The surface that the binder covered on the dynein light chain of Emiliania huxleyi comprised an exposed strand edge, the helix beside it and the adjoining face of the sheet. The 77-residue minibinder paired its first strand with that edge, set its second strand against the target helix and laid its own helix across the sheet. All structures and outcomes here were computed rather than measured, and real binding may differ.

Target sequence: MDDDEGVAFEGETIKPLVERIVQKEIAPDYLWNAKSSDLQSVVIENILKELAAENENAAREGKRPFKFVVLCELQQNVGAGLANACTCHWDSSTDGHCVFKYETEHVQALVTVYGVQN

Starting binder, the first reference: PPPPQVSIAVAFIDDDDDKIKFIVKAKNDGGKIKVKIKDKDGNVKEFVIPPSNPESGLSLLKNIIVYLFLYLIKKKK

Backbone model:
Amino acid sequence: MDDDEGVAFEGETIKPLVERIVQKEIAPDYLWNAKSSDLQSVVIENILKELAAENENAAREGKRPFKFVVLCELQQNVGAGLANACTCHWDSSTDGHCVFKYETEHVQALVTVYGVQN
Amino acid sequence: PPPPQVSIAVAFIDDDDDKIKFIVKAKNDGGKIKVKIKDKDGNVKEFVIPPSNPESGLSLLKNIIVYLFLYLIKKKK
């Protein structure tokens, strides 16, 4: 039976991986600058590397691997209406995606992982 | 006041060799949307999209790129 395809998108596994990488690469005092696009590339590359490792784990368990698209949005916080505290939250995985929002006093990062199986 | 700066990046991995197949980066810059596309071979293409509203145009572009990448992933078996 192969009815696990939609359920096999492992949001519980992917969320901690994304959170760890985003929090490591985007320090709470990180300020928007001309190289913020390069930082996004580093974040995405590290996430995709870890997702490839998860595909190897899934293959060892006899599961079909996922293909992934990773989106990283980075927005400068201009201070209007934001608290100075870091805020982290997760949305439920729907339609095969997980969303992680990381917000500091200076920037917001919204990382979305889309997963599909062949 | 000027709008907040926004930058997006979208990528997916080639499952044959675990390398990023494409990365697309786009940002608002001076009322224009600057787009950069890099493939796994290092080929780079850059575009500038004239504004109507850079924030809404960037959001639309983001959605188009994600949809296209999801389509390409499903089509490639």

Changing binder Ile8 to Lys and Ile20 to Leu made predicted binding far weaker. Ile8 had rested against target Glu73, and Ile20, in a loop, against target Glu45 and Leu48. The variant could not be placed reliably, leaving no contacts to show which change mattered.

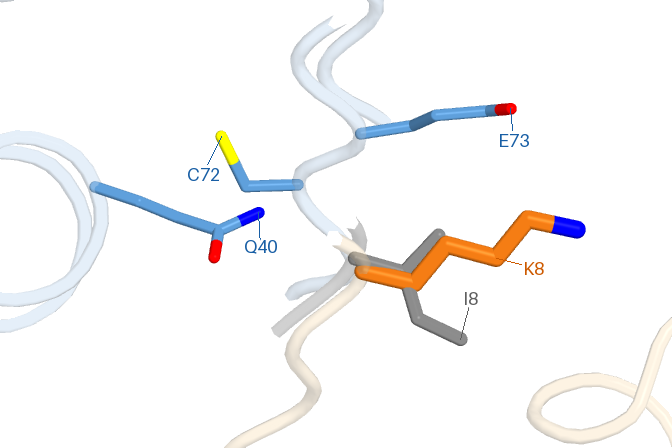
Ile8 to Lys, with the old side chain in gray, the new one in orange and target Gln40, Cys72 and Glu73 in blue. These views use one predicted model apiece and draw its polar contacts as dashes; the text goes by what most predictions agree on, which may be fewer bonds.

Ser7 to Ala with Ala11 to Gly underperformed in silico. Both first-strand positions kept their backbone pairing, but position 7 lost its side-chain hydrogen bond to target Gln40 and its contact with target Trp32. Those losses, or a strand loosened by glycine, may have been responsible.

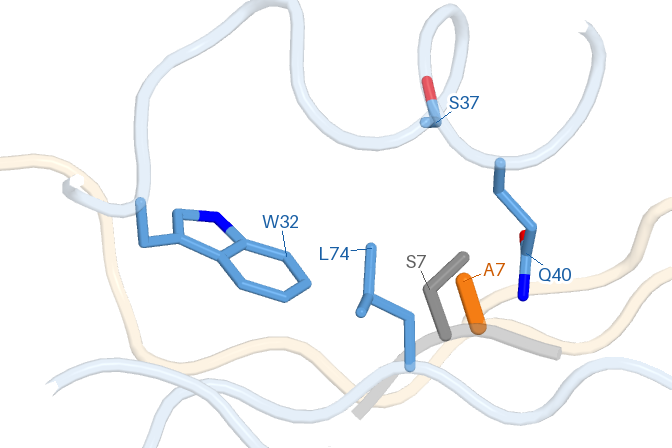
Ser7 to Ala beside target Trp32, Gln40 and Leu74.

Lys25 to Gln with Leu70 to Phe was disfavored by the calculation. On the second strand, glutamine hydrogen-bonded to target Ser37, Gln40 and Ser41 but gave up the salt bridge to Asp38. In the binder helix, phenylalanine kept target Tyr114 and traded Val69 for Val116. Either the lost charge pair or the shifted packing could have cost.

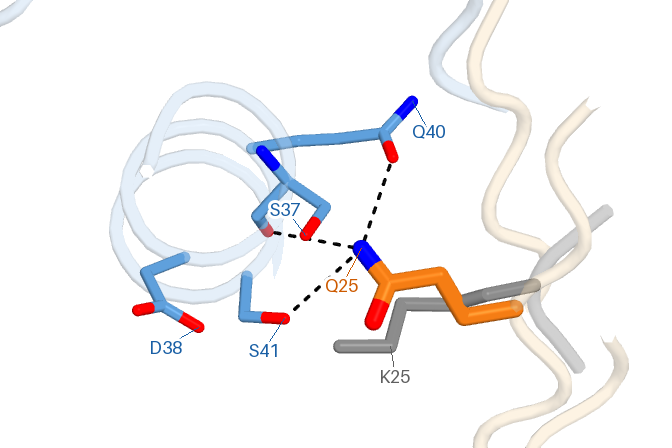
Lys25 to Gln near target Ser37, Asp38, Gln40 and Ser41.

Ile13 to Ala with Lys76 to Ser was predicted to bind better and became the reference. Alanine still reached target Leu48, while serine hydrogen-bonded to target Lys67, previously held through the backbone. Binder Asp18 also no longer sat near the like-charged target Glu56. Less crowding or less repulsion may have helped, though neither change was isolated.

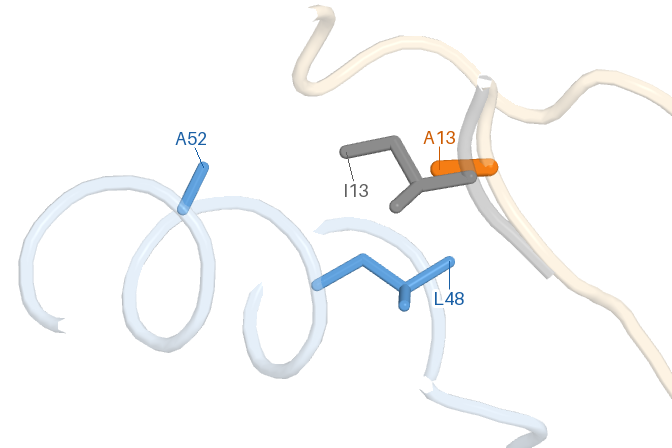
Ile13 to Ala with target Leu48 and Ala52.

Ser7 to Phe left predicted binding about the same, and the reference stood. The ring lay against target Trp32, Ser36 and Ser37, perhaps compensating for the lost side-chain hydrogen bond to Gln40.

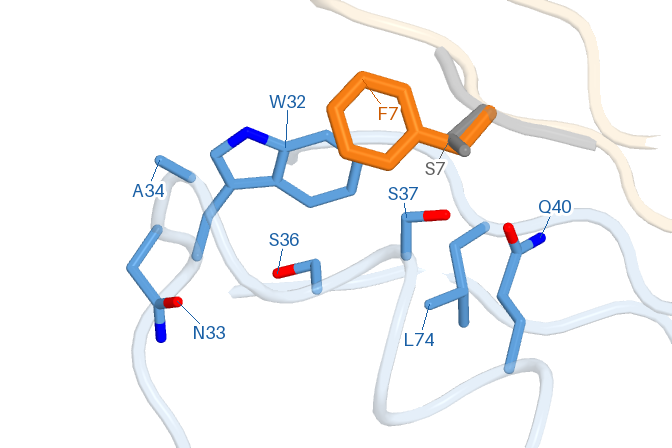
Ser7 to Phe among target Trp32, Ser36, Ser37 and Gln40.

Ala11 to Ile was predicted to bind far worse. Alanine had paired its backbone with target Val70, whereas the variant had no dependable bound arrangement. A branched side chain was probably too bulky beside the target helix.

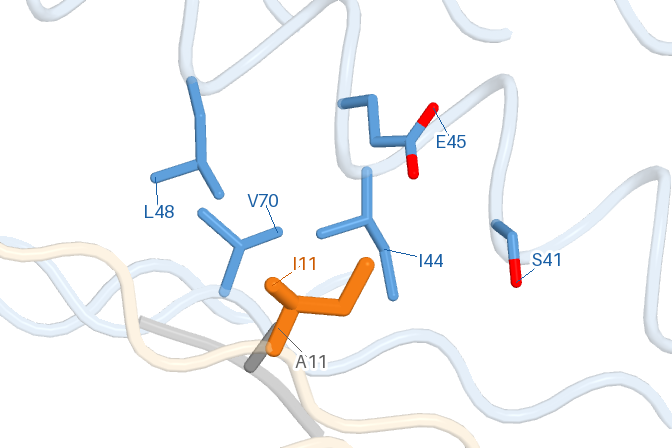
Ala11 to Ile near target Ile44, Glu45, Leu48 and Val70.

Val10 to Leu with Ala13 to Gln underperformed by a wide margin in silico. Position 10 still met target Leu71, but glutamine only grazed target Leu48 and its surroundings, and binder Asp18 again approached target Glu56. A long polar side chain may have suited position 13 poorly, although the leucine could have contributed.

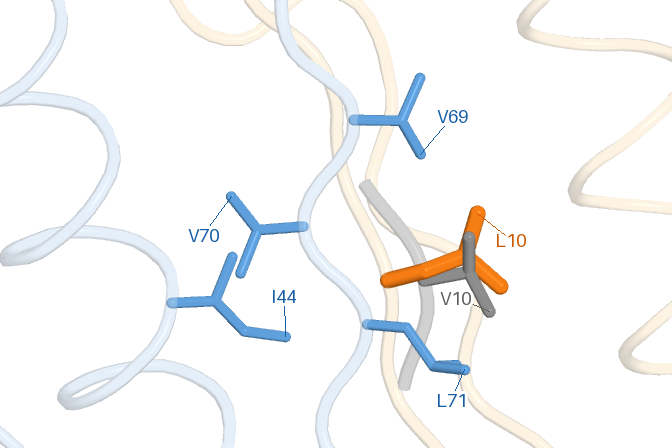
Val10 to Leu alongside target Val69, Val70 and Leu71.

Ile73 to Glu with Lys77 to Arg was strongly disfavored by the calculation. Glutamate added a salt bridge to the existing contact with target Lys67, and the terminal arginine kept target Asn118 while bonding to the Gln117 backbone. However, binder Leu70 and Lys74 lost target Val69 and Val116, respectively, suggesting that the polar gains did not repay disturbed hydrophobic packing.

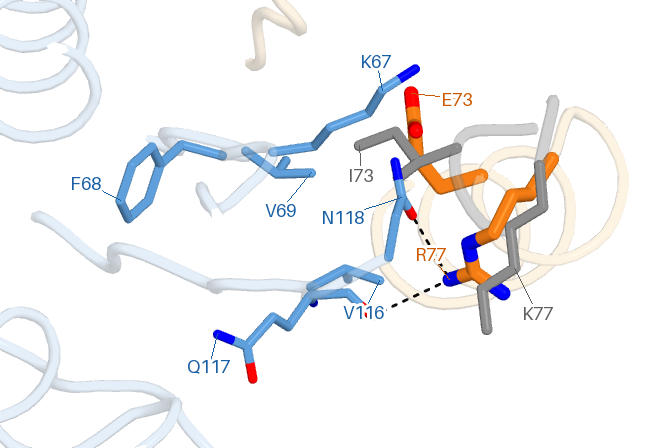
Ile73 to Glu and Lys77 to Arg with target Lys67, Val116, Gln117 and Asn118.

Ile8 to Asn made predicted binding far weaker. Isoleucine had leaned on target Glu73, and without it no convincing complex emerged. Asparagine is polar and a poor strand former, so it may have undermined the pairing strand.

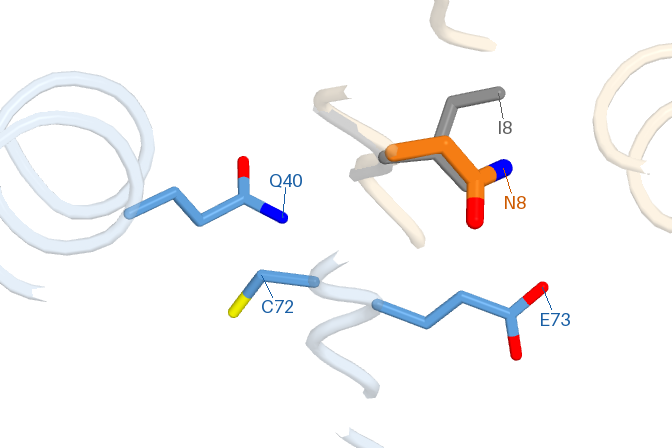
Ile8 to Asn beside target Gln40, Cys72 and Glu73.

Ser59 to Gln, in the binder helix, outperformed the reference in silico and replaced it. Serine had made no lasting target contact, and glutamine merely brushed target Glu73. Elsewhere, binder Gln5 gained a backbone hydrogen bond to target Gln76, and binder Ile73 reached target Phe68. The benefit may have been indirect, since the local contact hardly explained it.

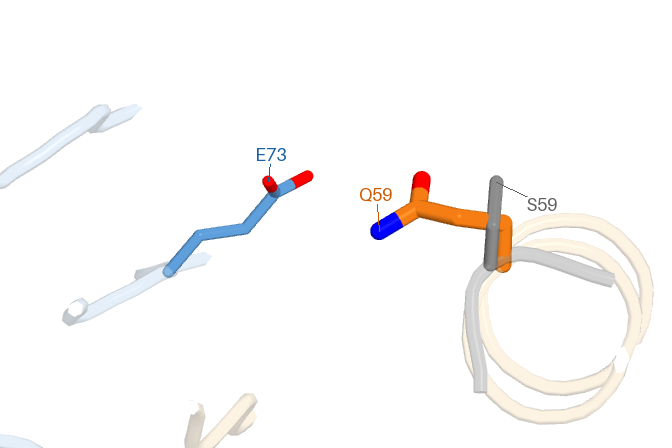
Ser59 to Gln near target Glu73.

Gln5 to Ile, just before the first strand, was predicted to bind worse. Isoleucine retained target Trp32 and the backbone pairing with Gln76 but lost the other Gln76 contacts, and binder Lys25 lost its salt bridge to target Asp38. Glutamine's reach and polarity seemed to suit this end of the site.

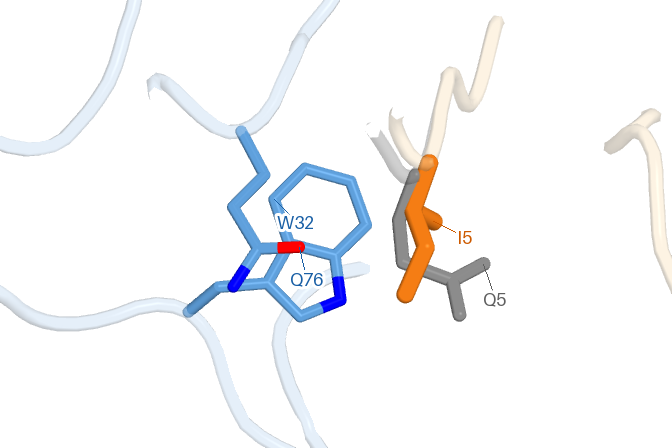
Gln5 to Ile with target Trp32 and Gln76.

Ala11 to Ile, repeated on the reference carrying Gln59, was again strongly disfavored by the calculation. The pairing with target Val70 gave way to an uncertain placement, consistent with limited room here.

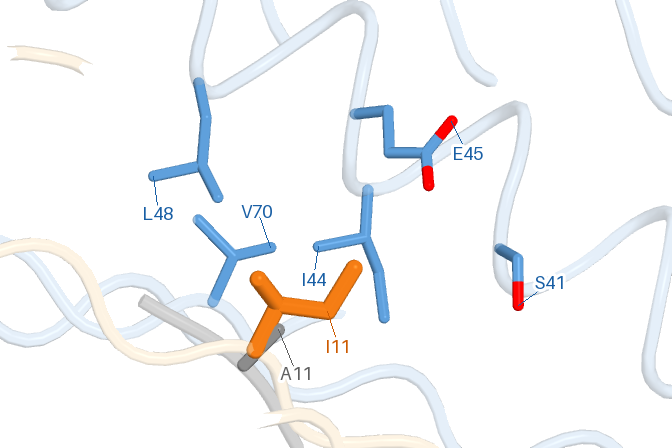
Ala11 to Ile beside target Ile44, Glu45, Leu48 and Val70.

Ser7 to Phe with Ile8 to Leu gave weaker predicted binding. Phenylalanine made the same contacts as before, while position 8 moved from target Glu73 to Leu71. Because Phe7 alone had been neutral on the previous reference, leucine was the likelier cause, perhaps because it lacks isoleucine's strand-favoring beta branch.

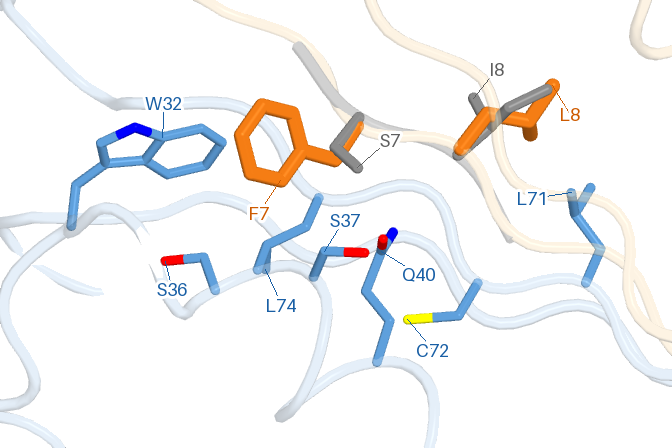
Ser7 to Phe and Ile8 to Leu among target Trp32, Gln40, Leu71 and Leu74.

Phe12 to Met with Tyr67 to Arg performed on a par with the reference in silico and was not kept. Phenylalanine had rested on target Val69, while methionine only skimmed Phe68 and Val69. Binder position 67 had no stable target contact either way. New backbone pairing between binder Ala13 and target Phe68 may have offset losses such as the salt bridge from binder Asp15 to target Lys67.

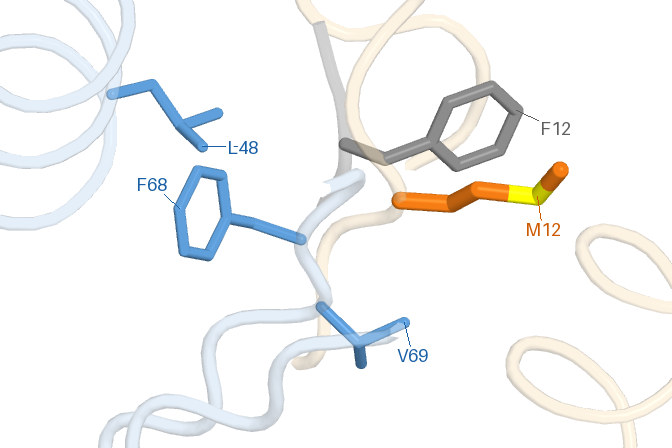
Phe12 to Met near target Leu48, Phe68 and Val69.

Ile73 to Leu with Lys75 to Met was predicted to bind about as well and was not adopted. Leucine covered the same patch of target Lys67, Phe68, Val69 and Val116, adding a backbone hydrogen bond to Asn118. Binder position 75 remained without a persistent partner.

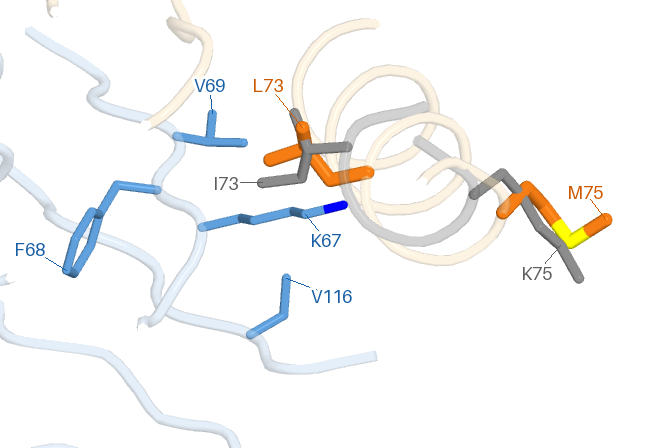
Ile73 to Leu and Lys75 to Met with target Lys67, Phe68, Val69 and Val116.

Ala11 to Met with Lys25 to Asn made predicted binding far weaker. Methionine kept the backbone pairing and reached target Ile44, Glu45 and Leu48, but binder Ile20 lost target Glu45. Asparagine kept the hydrogen bond to target Ser41 without the Asp38 salt bridge. Crowding and lost charge pairing were both plausible causes.

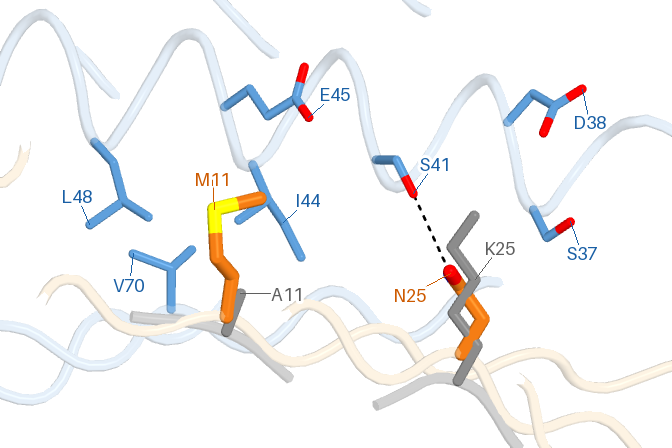
Ala11 to Met and Lys25 to Asn beside target Asp38, Ser41, Ile44 and Leu48.

Ile73 to Leu alone was neutral in the calculation, so the reference stayed. Contacts with target Lys67, Phe68, Val69 and Val116 persisted, suggesting that this patch accepted either aliphatic shape.

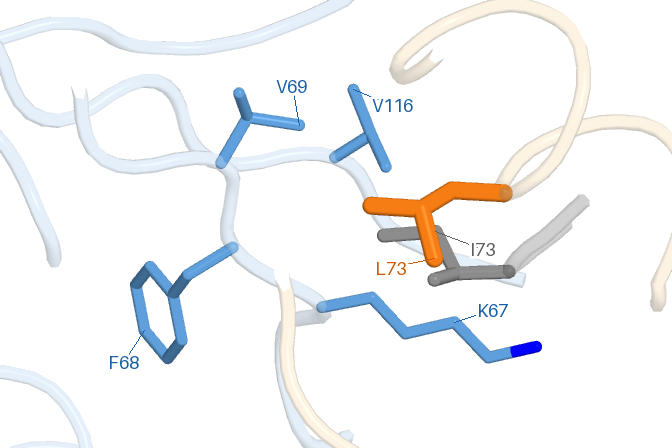
Ile73 to Leu near target Lys67, Phe68, Val69 and Val116.

Ala13 to Arg with Ile73 to His was predicted to bind far worse. Arginine still touched target Leu48, but histidine kept only target Lys67, losing Phe68, Val69 and Val116. The lost hydrophobic contact offered one explanation, and bulk or charge at position 13 another.

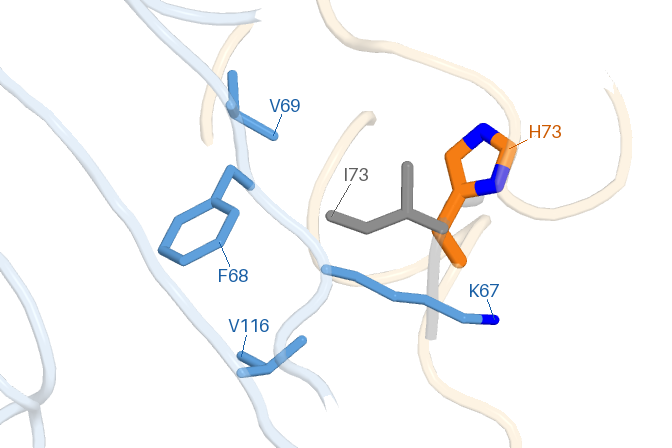
Ile73 to His alongside target Lys67, Phe68, Val69 and Val116.

The best design overall carried Ile13 to Ala, Ser59 to Gln and Lys76 to Ser. It was predicted to bind far better than the starting binder, with a confidently modelled interface.

Final binder: PPPPQVSIAVAFADDDDDKIKFIVKAKNDGGKIKVKIKDKDGNVKEFVIPPSNPESGLQLLKNIIVYLFLYLIKKSK

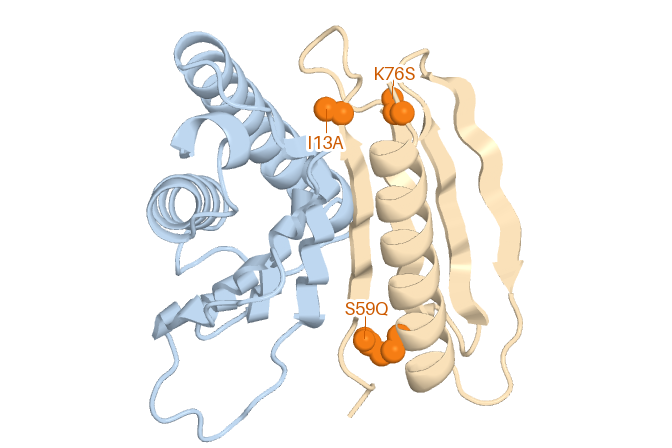
The whole final complex, with the target in pale blue, the binder in pale orange and the changed side chains Ala13, Gln59 and Ser76 as orange spheres.

The predictions favored a binder strand whose backbone paired with target Gln76, Leu74, Cys72 and Val70 through positions 5, 7, 9 and 11. Along it they preferred glutamine at 5, hydrogen-bonding serine or broadly packing phenylalanine at 7, isoleucine at 8 and alanine at 11. Alanine at 13, lysine at 25 opposite target Asp38 and serine at 76 near target Lys67 also appeared favorable, though only from paired changes. On the binder helix, the calculation favored glutamine at 59 and isoleucine or leucine at 73, over target Val69 and Val116. It argued most directly against asparagine at 8 and added bulk at 11, and more tentatively against lysine at 8, long polar side chains at 13 and polar or charged ones at 73.